Mutating a minibinder against a Roadblock/LAMTOR2 domain protein

The starting design was a 63-residue helical minibinder that laid its first and third helices against a Roadblock/LAMTOR2 domain-containing protein from Gammaproteobacteria. All structures and binding outcomes described here were computed, not measured.

Target sequence: MTESFNQVFSDIESKLKHVKVLNLTTADGFPLFTQCIDGFDIETDKLSAVTSSLTALSKAAAKQLLTSQFESTCIETDKGLLYMIQTNYQDKQCILSMLSGDKPNLAQIRYFMNKLAKYIETATLSADK

Starting binder: DSEDERIIFELQYLFAELLIALANGSPEAEEIIKRLISIAEKFPDSDELIKSLKRLEEVIRSQ

In silico complex, binder last:
């Protein structure tokens, strides 16, 4: 069953306040799907390349400093939060990322992003409305 | 082992500087990426990181 990425975004937006962007990109930095709130402008290629590079560095750090497997990372700022989690889409390694606005609830974000990452592993997505 | 840890910390520091440069629209971003790639090449099992950094360099150059 095919679900639009717009519907995926709307669903997570209904459960989390202040979601601005949801993005799925390949591990080497090529965007697959991006959805934003109305009026929010973001450079999709730049977002995908930054998140893939940061994830790759975080994976290296987890291996070398903690002898552990990477799960997720985030960047917290005074204006919002960028959350990144590894997943797979159609047997490709991917990064699911979300940009949240002011005063994010990190625990809720982690919970729903983990659920969404698992859903994506078996989903078929479309860019259609 | 200890050298690998120092390399990882240096990469993390430079990546933080890169994010600041990108946020400010600074022309230094490309130079920082080149330095990150150079350092990553000294690190074993860095192929994935190097590919990602080269993609980011390409995206920034196309702006």
């Amino acid at each position: 069953m095919t679900e639009s990425f717009n519907q995926v975004f709307s669903d997570i937006e209904s459960k989390l306040k202040h979601v601005k962007v949801l993005n799925l990109t390949t591990a080497d930095g090529f965007p697959l799907f991006t959805q934003c709130i109305d009026g929010f402008d973001i450079e999709t290629d730049k977002l995908s390349a930054v998140t893939s590079s940061l994830t790759a560095l975080s994976k290296a750090a987890a291996k070398q400093l903690l002898t552990s497997q990477f799960e997720s990372t985030c960047i917290e700022t005074d204006k919002g939060l960028l959350y990144m989690i590894q997943t797979n889409y159609q047997d490709k390694q991917c990064i699911l990322s979300m940009l949240s606005g002011d005063k994010p609830n990190l625990a809720q974000i982690r919970y729903f992003m983990n659920k969404l990452a698992k859903y994506i592993e078996t989903a078929t997505l479309s860019a259609d409305k | 082992d200890s050298e690998d840890e120092r390399i990882i910390f240096e990469l993390q520091y430079l990546f933080a500087e890169l994010l600041i440069a990108l946020a400010n629209g600074s022309p230094e971003a490309e130079e920082i990426i080149k330095r990150l790639i150079s350092i990553a090449e000294k690190f074993p099992d860095s192929d994935e990181l190097i590919k990602s950094l080269k993609r980011l360099e390409e995206v920034i150059r196309s702006q």

Most of the site was a helical stretch of the target, from D45 to L65. On binder helix 1, L11, Q12 and F15 gathered around target L57, while I8 lay against target A60, A61 and Q64. On helix 3, L49 also reached target L57, S52 sat against target S52 and S53, and R55 met the target loop at G29 and F30. Salt bridges joined binder D45, E48 and R55 to target K63, K59 and D45, respectively. Each mutant was built on the best design so far, the incumbent, and compared with it.

1. With F9W and V59I made together, predicted recognition of the target deteriorated sharply. F9 had rested on target L65, and V59 on target D45 and K46. Both replacements added bulk and may have crowded these spots, but the mutant could not be placed reliably, so the cause stayed open. The starting design remained the incumbent.

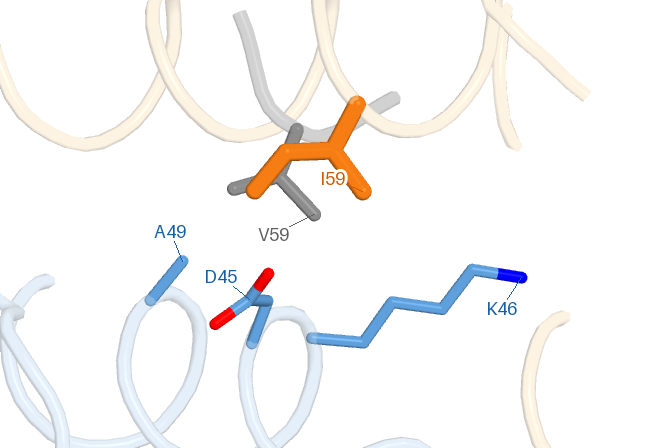
V59I beside target D45, K46 and A49, with the old side chain in gray, the new one in orange and target residues in blue. These views use one predicted model apiece and draw its polar contacts as dashes; only those that persist from model to model count as bonds in the text.

2. When Q12I and K51R were engineered in, the binder became a tighter predicted partner. I12 kept the contact with target L57, offering the leucine a fully nonpolar neighbor. K51 had made no lasting contact, whereas R51 lay against target D28 and formed a salt bridge with it. Either change could have helped, and both were carried forward.

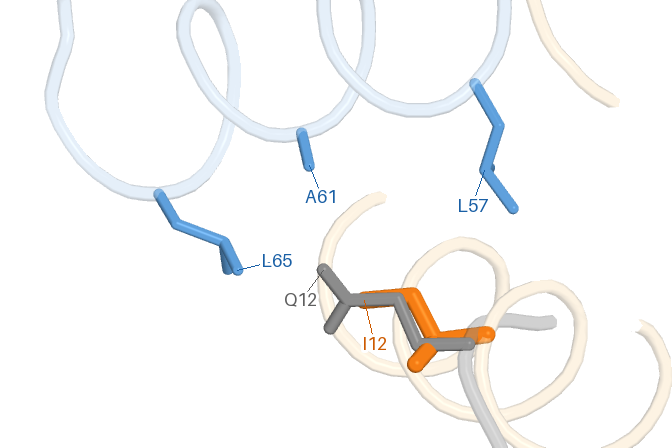
Q12I with target L57, A61 and L65.

3. The modelled interaction between the target and the R55H mutant was essentially unaffected. Histidine gave up the salt bridge to target D45, but stayed against target G29 and F30, hydrogen-bonded to the G29 backbone and reached target A49. The new contacts may have offset the lost charge pair. The incumbent kept R55.

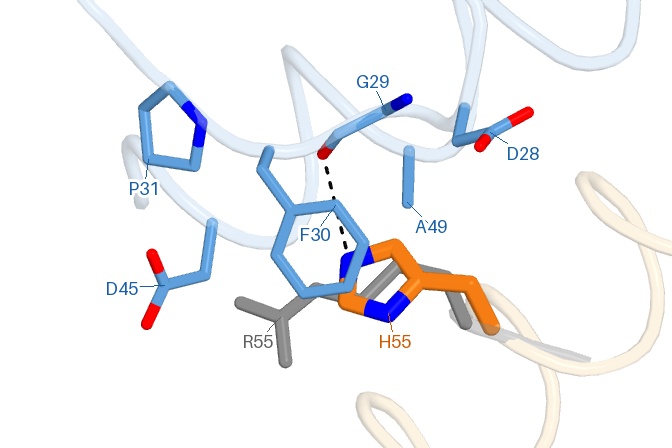
R55H among target G29, F30, D45 and A49.

4. Under I12K and L49K, predicted affinity moved steeply downward. Both original side chains had touched target L57, and L49 also met target S53 and A56. No dependable bound arrangement emerged, plausibly because burying lysines against this largely nonpolar patch would strip their charges of water. Both were dropped.

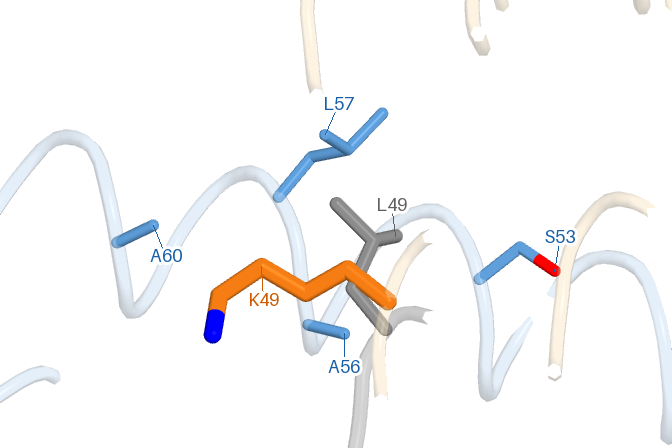
L49K with target S53, A56, L57 and A60.

5. For the F43Y and L49T mutant, computed binding deteriorated greatly. F43, in a binder loop, had contacted target A60 and Q64, while L49 covered target S53, A56 and L57. Tyrosine adds a hydroxyl, and threonine is shorter and more polar than leucine, so the nonpolar fit may have suffered. The mutant's placement was too uncertain to check this, and it was set aside.

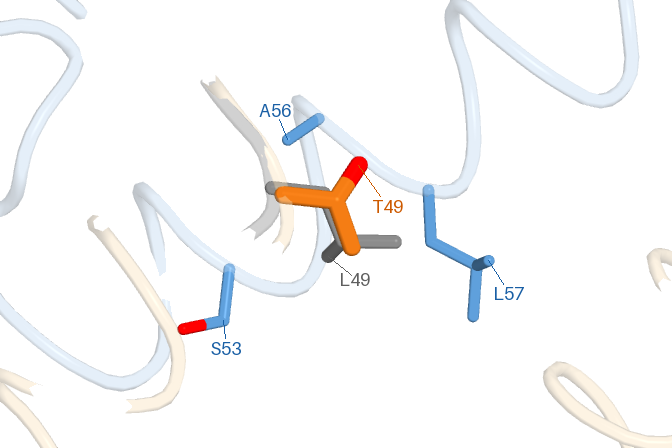
L49T facing target S53, A56 and L57.

6. Next came E48W with S52E; relative to the incumbent, predicted binding was far weaker. E48 had paired with target K59, and binder S52 had hydrogen-bonded to target S53 and the backbone of target A27. Tryptophan cannot form that salt bridge, and glutamate may have been too large or too close to acidic target D28. No trustworthy complex was available to settle it, and neither mutation was kept.

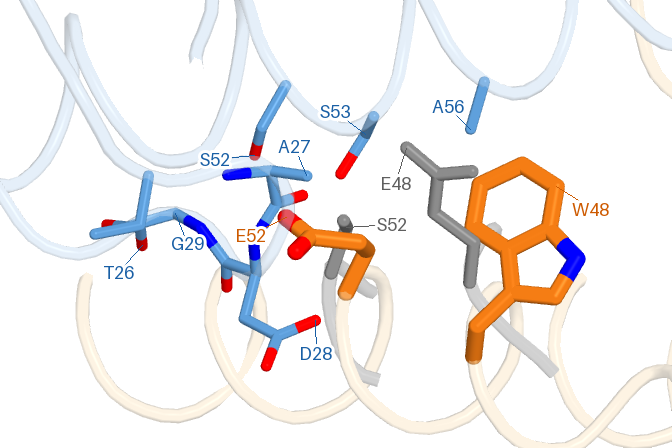
E48W and S52E, laid onto the earlier design's pose, near target A27, D28, S52, S53 and A56.

7. With L53F and L56M made, predicted recognition continued about unaltered. F53 rested on target S53, which the leucine had only grazed, and M56 covered target A49 and V50 as L56 had. Binder R55 also gained a hydrogen bond to the target G29 backbone. The extra contact brought no clear benefit, so the incumbent stood.

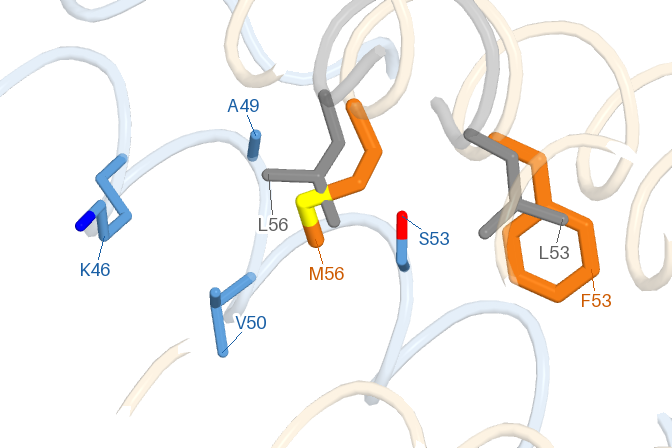
L56M and L53F with target K46, A49, V50 and S53.

8. Engineering in F15M and L56I made the binder a much looser partner in the prediction. F15 had spanned target S53, L54 and L57, and L56 had covered target A49 and V50. The mutant had no convincing position on the target. Losing the flat ring could have been responsible, as could putting a beta-branched residue into helix 3. Both mutations were discarded.

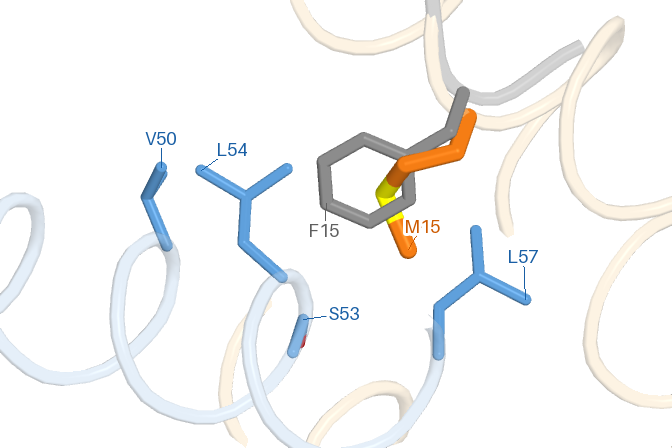
F15M beside target V50, S53, L54 and L57.

9. The computed interaction between the target and the L49F and R51Y mutant suffered. F49 reached the same target residues as leucine, but Y51 merely brushed target D28 and lost the salt bridge. Binder S52 gained contact with D28 while losing its hydrogen bonds to target A27 and S53. The missing charge pair or a nudge from the larger F49 might explain the decline, and neither change was retained.

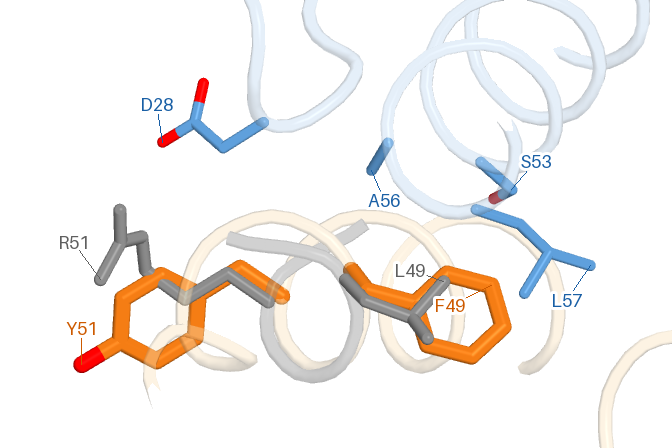
L49F and R51Y with target D28, S53, A56 and L57.

10. Under E5T and F15H, predicted affinity moved upward. E5 had leaned on target L65, whereas T5 hydrogen-bonded to target Q64. H15 preserved the ring's contacts with target S53, L54 and L57 and added a hydrogen bond to S53, although binder S52 lost its backbone hydrogen bond to that serine. A polar ring plausibly suits a surface mixing serine and leucine, but its contribution was not separated from that of T5. This mutant became the incumbent.

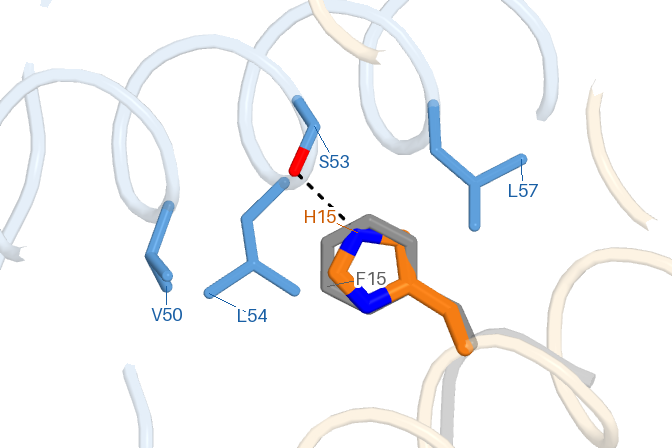
F15H against target V50, S53, L54 and L57.

11. For the I8T mutant, predicted binding deteriorated severely. I8 had filled the space among target A60, A61, Q64 and L65, while threonine held only A61 and L65. Binder E48 also lost contact with target A56. As a lone mutation, this was good evidence that position 8 needed nonpolar bulk, probably to reach down to the small alanines. I8 stayed.

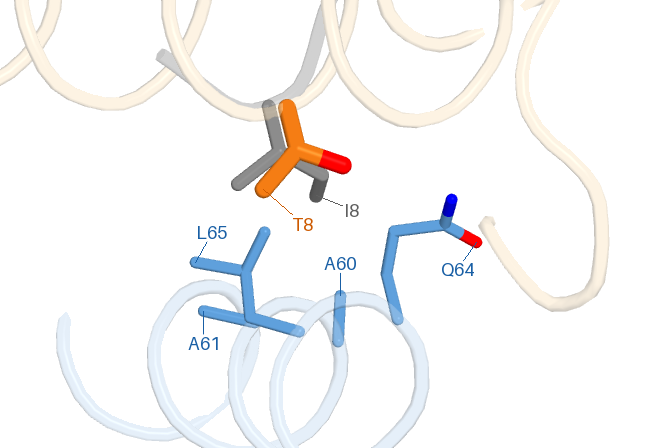
I8T among target A60, A61, Q64 and L65.

12. E48K was paired with R55N; against the incumbent, computed binding fell a long way. K48 put a positive charge near target K59, where there had been a salt bridge. N55 hydrogen-bonded to the backbone of target D28 and G29 and still touched F30, but no longer paired with target D45. Since R55H had lost that pairing at little cost, repulsion at position 48 seemed the likelier cause, though it was not isolated. Neither was kept.

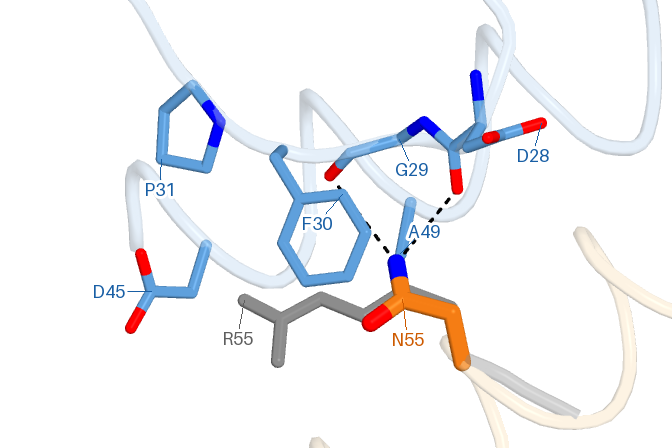
R55N near target D28, G29, F30 and D45.

13. Once I8Q and R51P were made, modelled recognition deteriorated drastically. I8 had sat among target A60, A61, Q64 and L65, and R51 had paired with target D28. No credible complex was obtained. Glutamine brought polarity where threonine had already fared poorly, and proline both removed a charge and risked distorting helix 3, so either might have sufficed. The incumbent was unchanged.

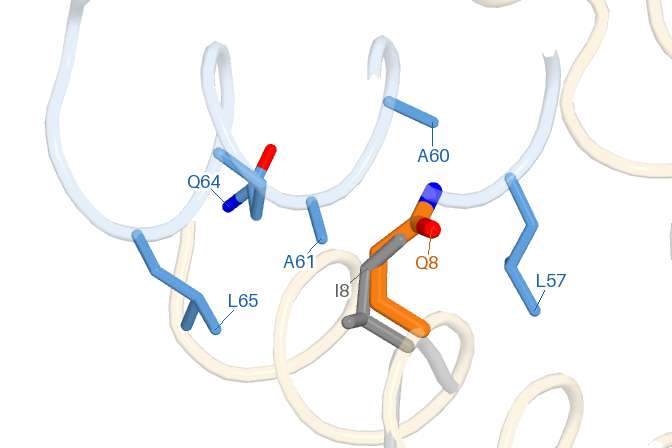
I8Q with target A60, A61, Q64 and L65.

14. With D4N engineered in, the target was predicted to find the binder a tighter partner. Aspartate and asparagine both only skimmed target Q64. Elsewhere, binder L19 gained contact with target V50, while binder E48 and L49 lost contact with target A56 and S53, respectively. Removing a charge may have let the binder settle differently, but the contacts did not clearly explain the gain. N4 was carried forward.

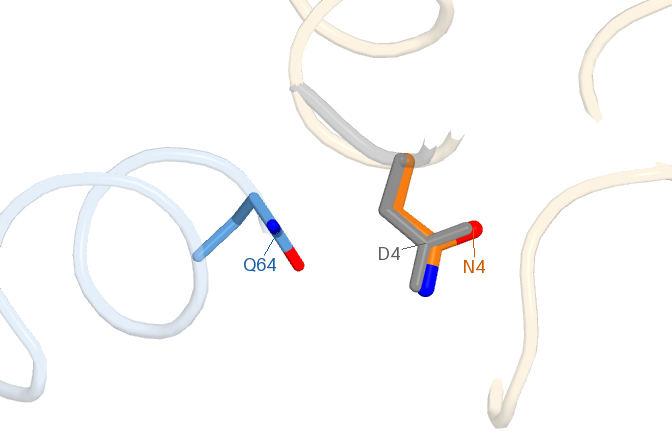
D4N next to target Q64.

15. The predicted interaction between the target and the L11I mutant suffered. Both isomers touched target L57, so the contacts alone gave no explanation. Isoleucine branches closer to the backbone and may have fitted the helix or the neighboring leucine less comfortably. L11 was retained.

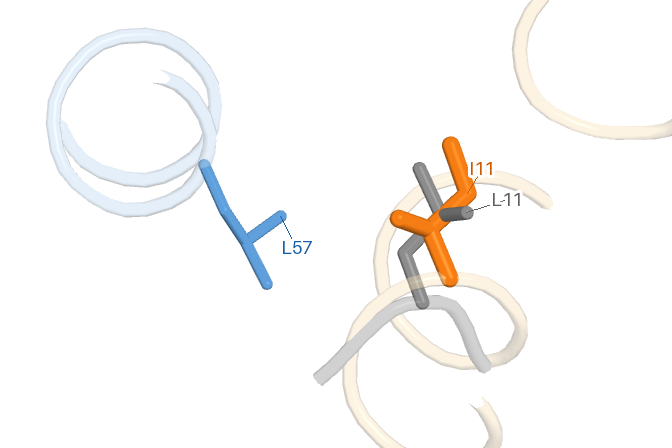
L11I beside target L57.

16. Under L11N and R55Q, expected affinity dropped steeply. L11 had helped cover target L57, while R55 had engaged target G29, F30 and D45. The mutant's binding geometry was unresolved. Asparagine probably made a poor neighbor for a leucine, and glutamine lacked arginine's charge and reach, but their effects could not be separated. Both were rejected.

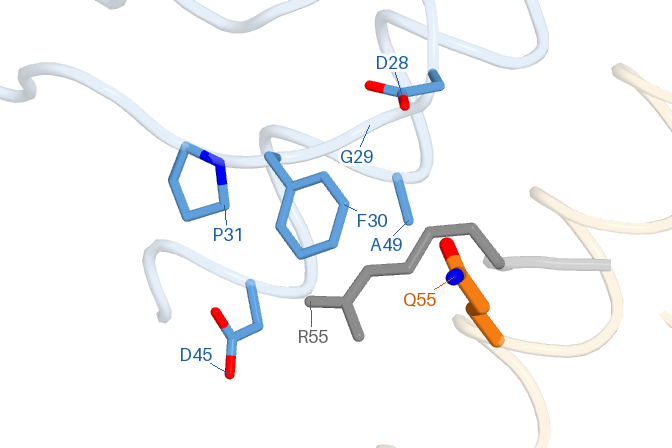
R55Q among target G29, F30, D45 and A49.

17. For the N4T mutant, computed binding deteriorated. Threonine made fuller contact with target Q64 than asparagine had, but binder F43 lost its contact with Q64, and binder L19 came away from target V50. The local gain may have been paid for in packing elsewhere. N4 remained.

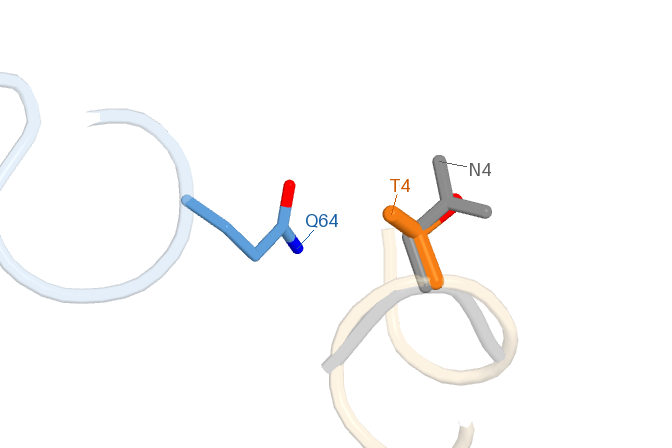
N4T alongside target Q64.

18. Then came S52Y; relative to the incumbent, predicted binding was much poorer. Tyrosine kept the hydrogen bond to the target A27 backbone and spread over target A27, D28, G29, S52, S53 and A56, but lost the hydrogen bond to target S52. Binder E48 and R51 gained hydrogen bonds to target Q93 and A27, while H15 lost its packing against target S53 and R55 its bond to the target G29 backbone. The large ring probably wedged into a space suited to serine and disturbed its neighbors. It was not kept.

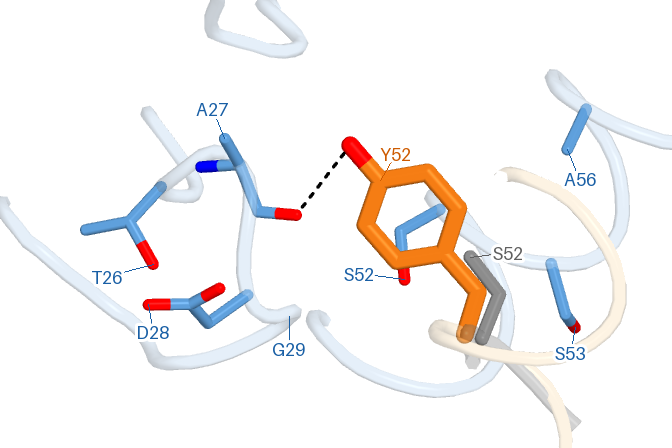
S52Y with target A27, D28, G29, S52, S53 and A56.

The best design overall was mutant 14, which carried D4N, E5T, Q12I, F15H and K51R and was predicted to bind far better than the start.

Final binder: DSENTRIIFELIYLHAELLIALANGSPEAEEIIKRLISIAEKFPDSDELIRSLKRLEEVIRSQ

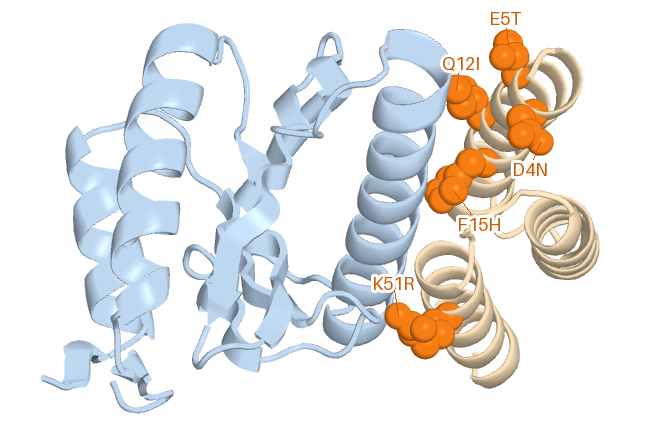
The final complex, with the target in pale blue, the binder in pale orange and side chains that differ from the start as orange spheres.

For this target, the predictions favored nonpolar cover along its helix: binder I8 against target A60, A61 and L65, and binder L11, I12 and L49 around target L57. Shape mattered as well, since even isoleucine at position 11 fell short of leucine. At the polar margins, they favored a design with H15 hydrogen-bonding to target S53, T5 to target Q64, and E48 and R51 pairing with target K59 and D28, though these positions were only changed in pairs. Position 52 did best with a small serine and position 4 with asparagine. Position 55 accepted arginine or histidine, and positions 53 and 56 jointly tolerated phenylalanine and methionine.

The predictions argued against a small polar residue at position 8 and bulk at 52. With less certainty, because the mutations came in pairs, they also disfavored lysines or short polar side chains around target L57, a positive charge facing target K59, and proline within helix 3.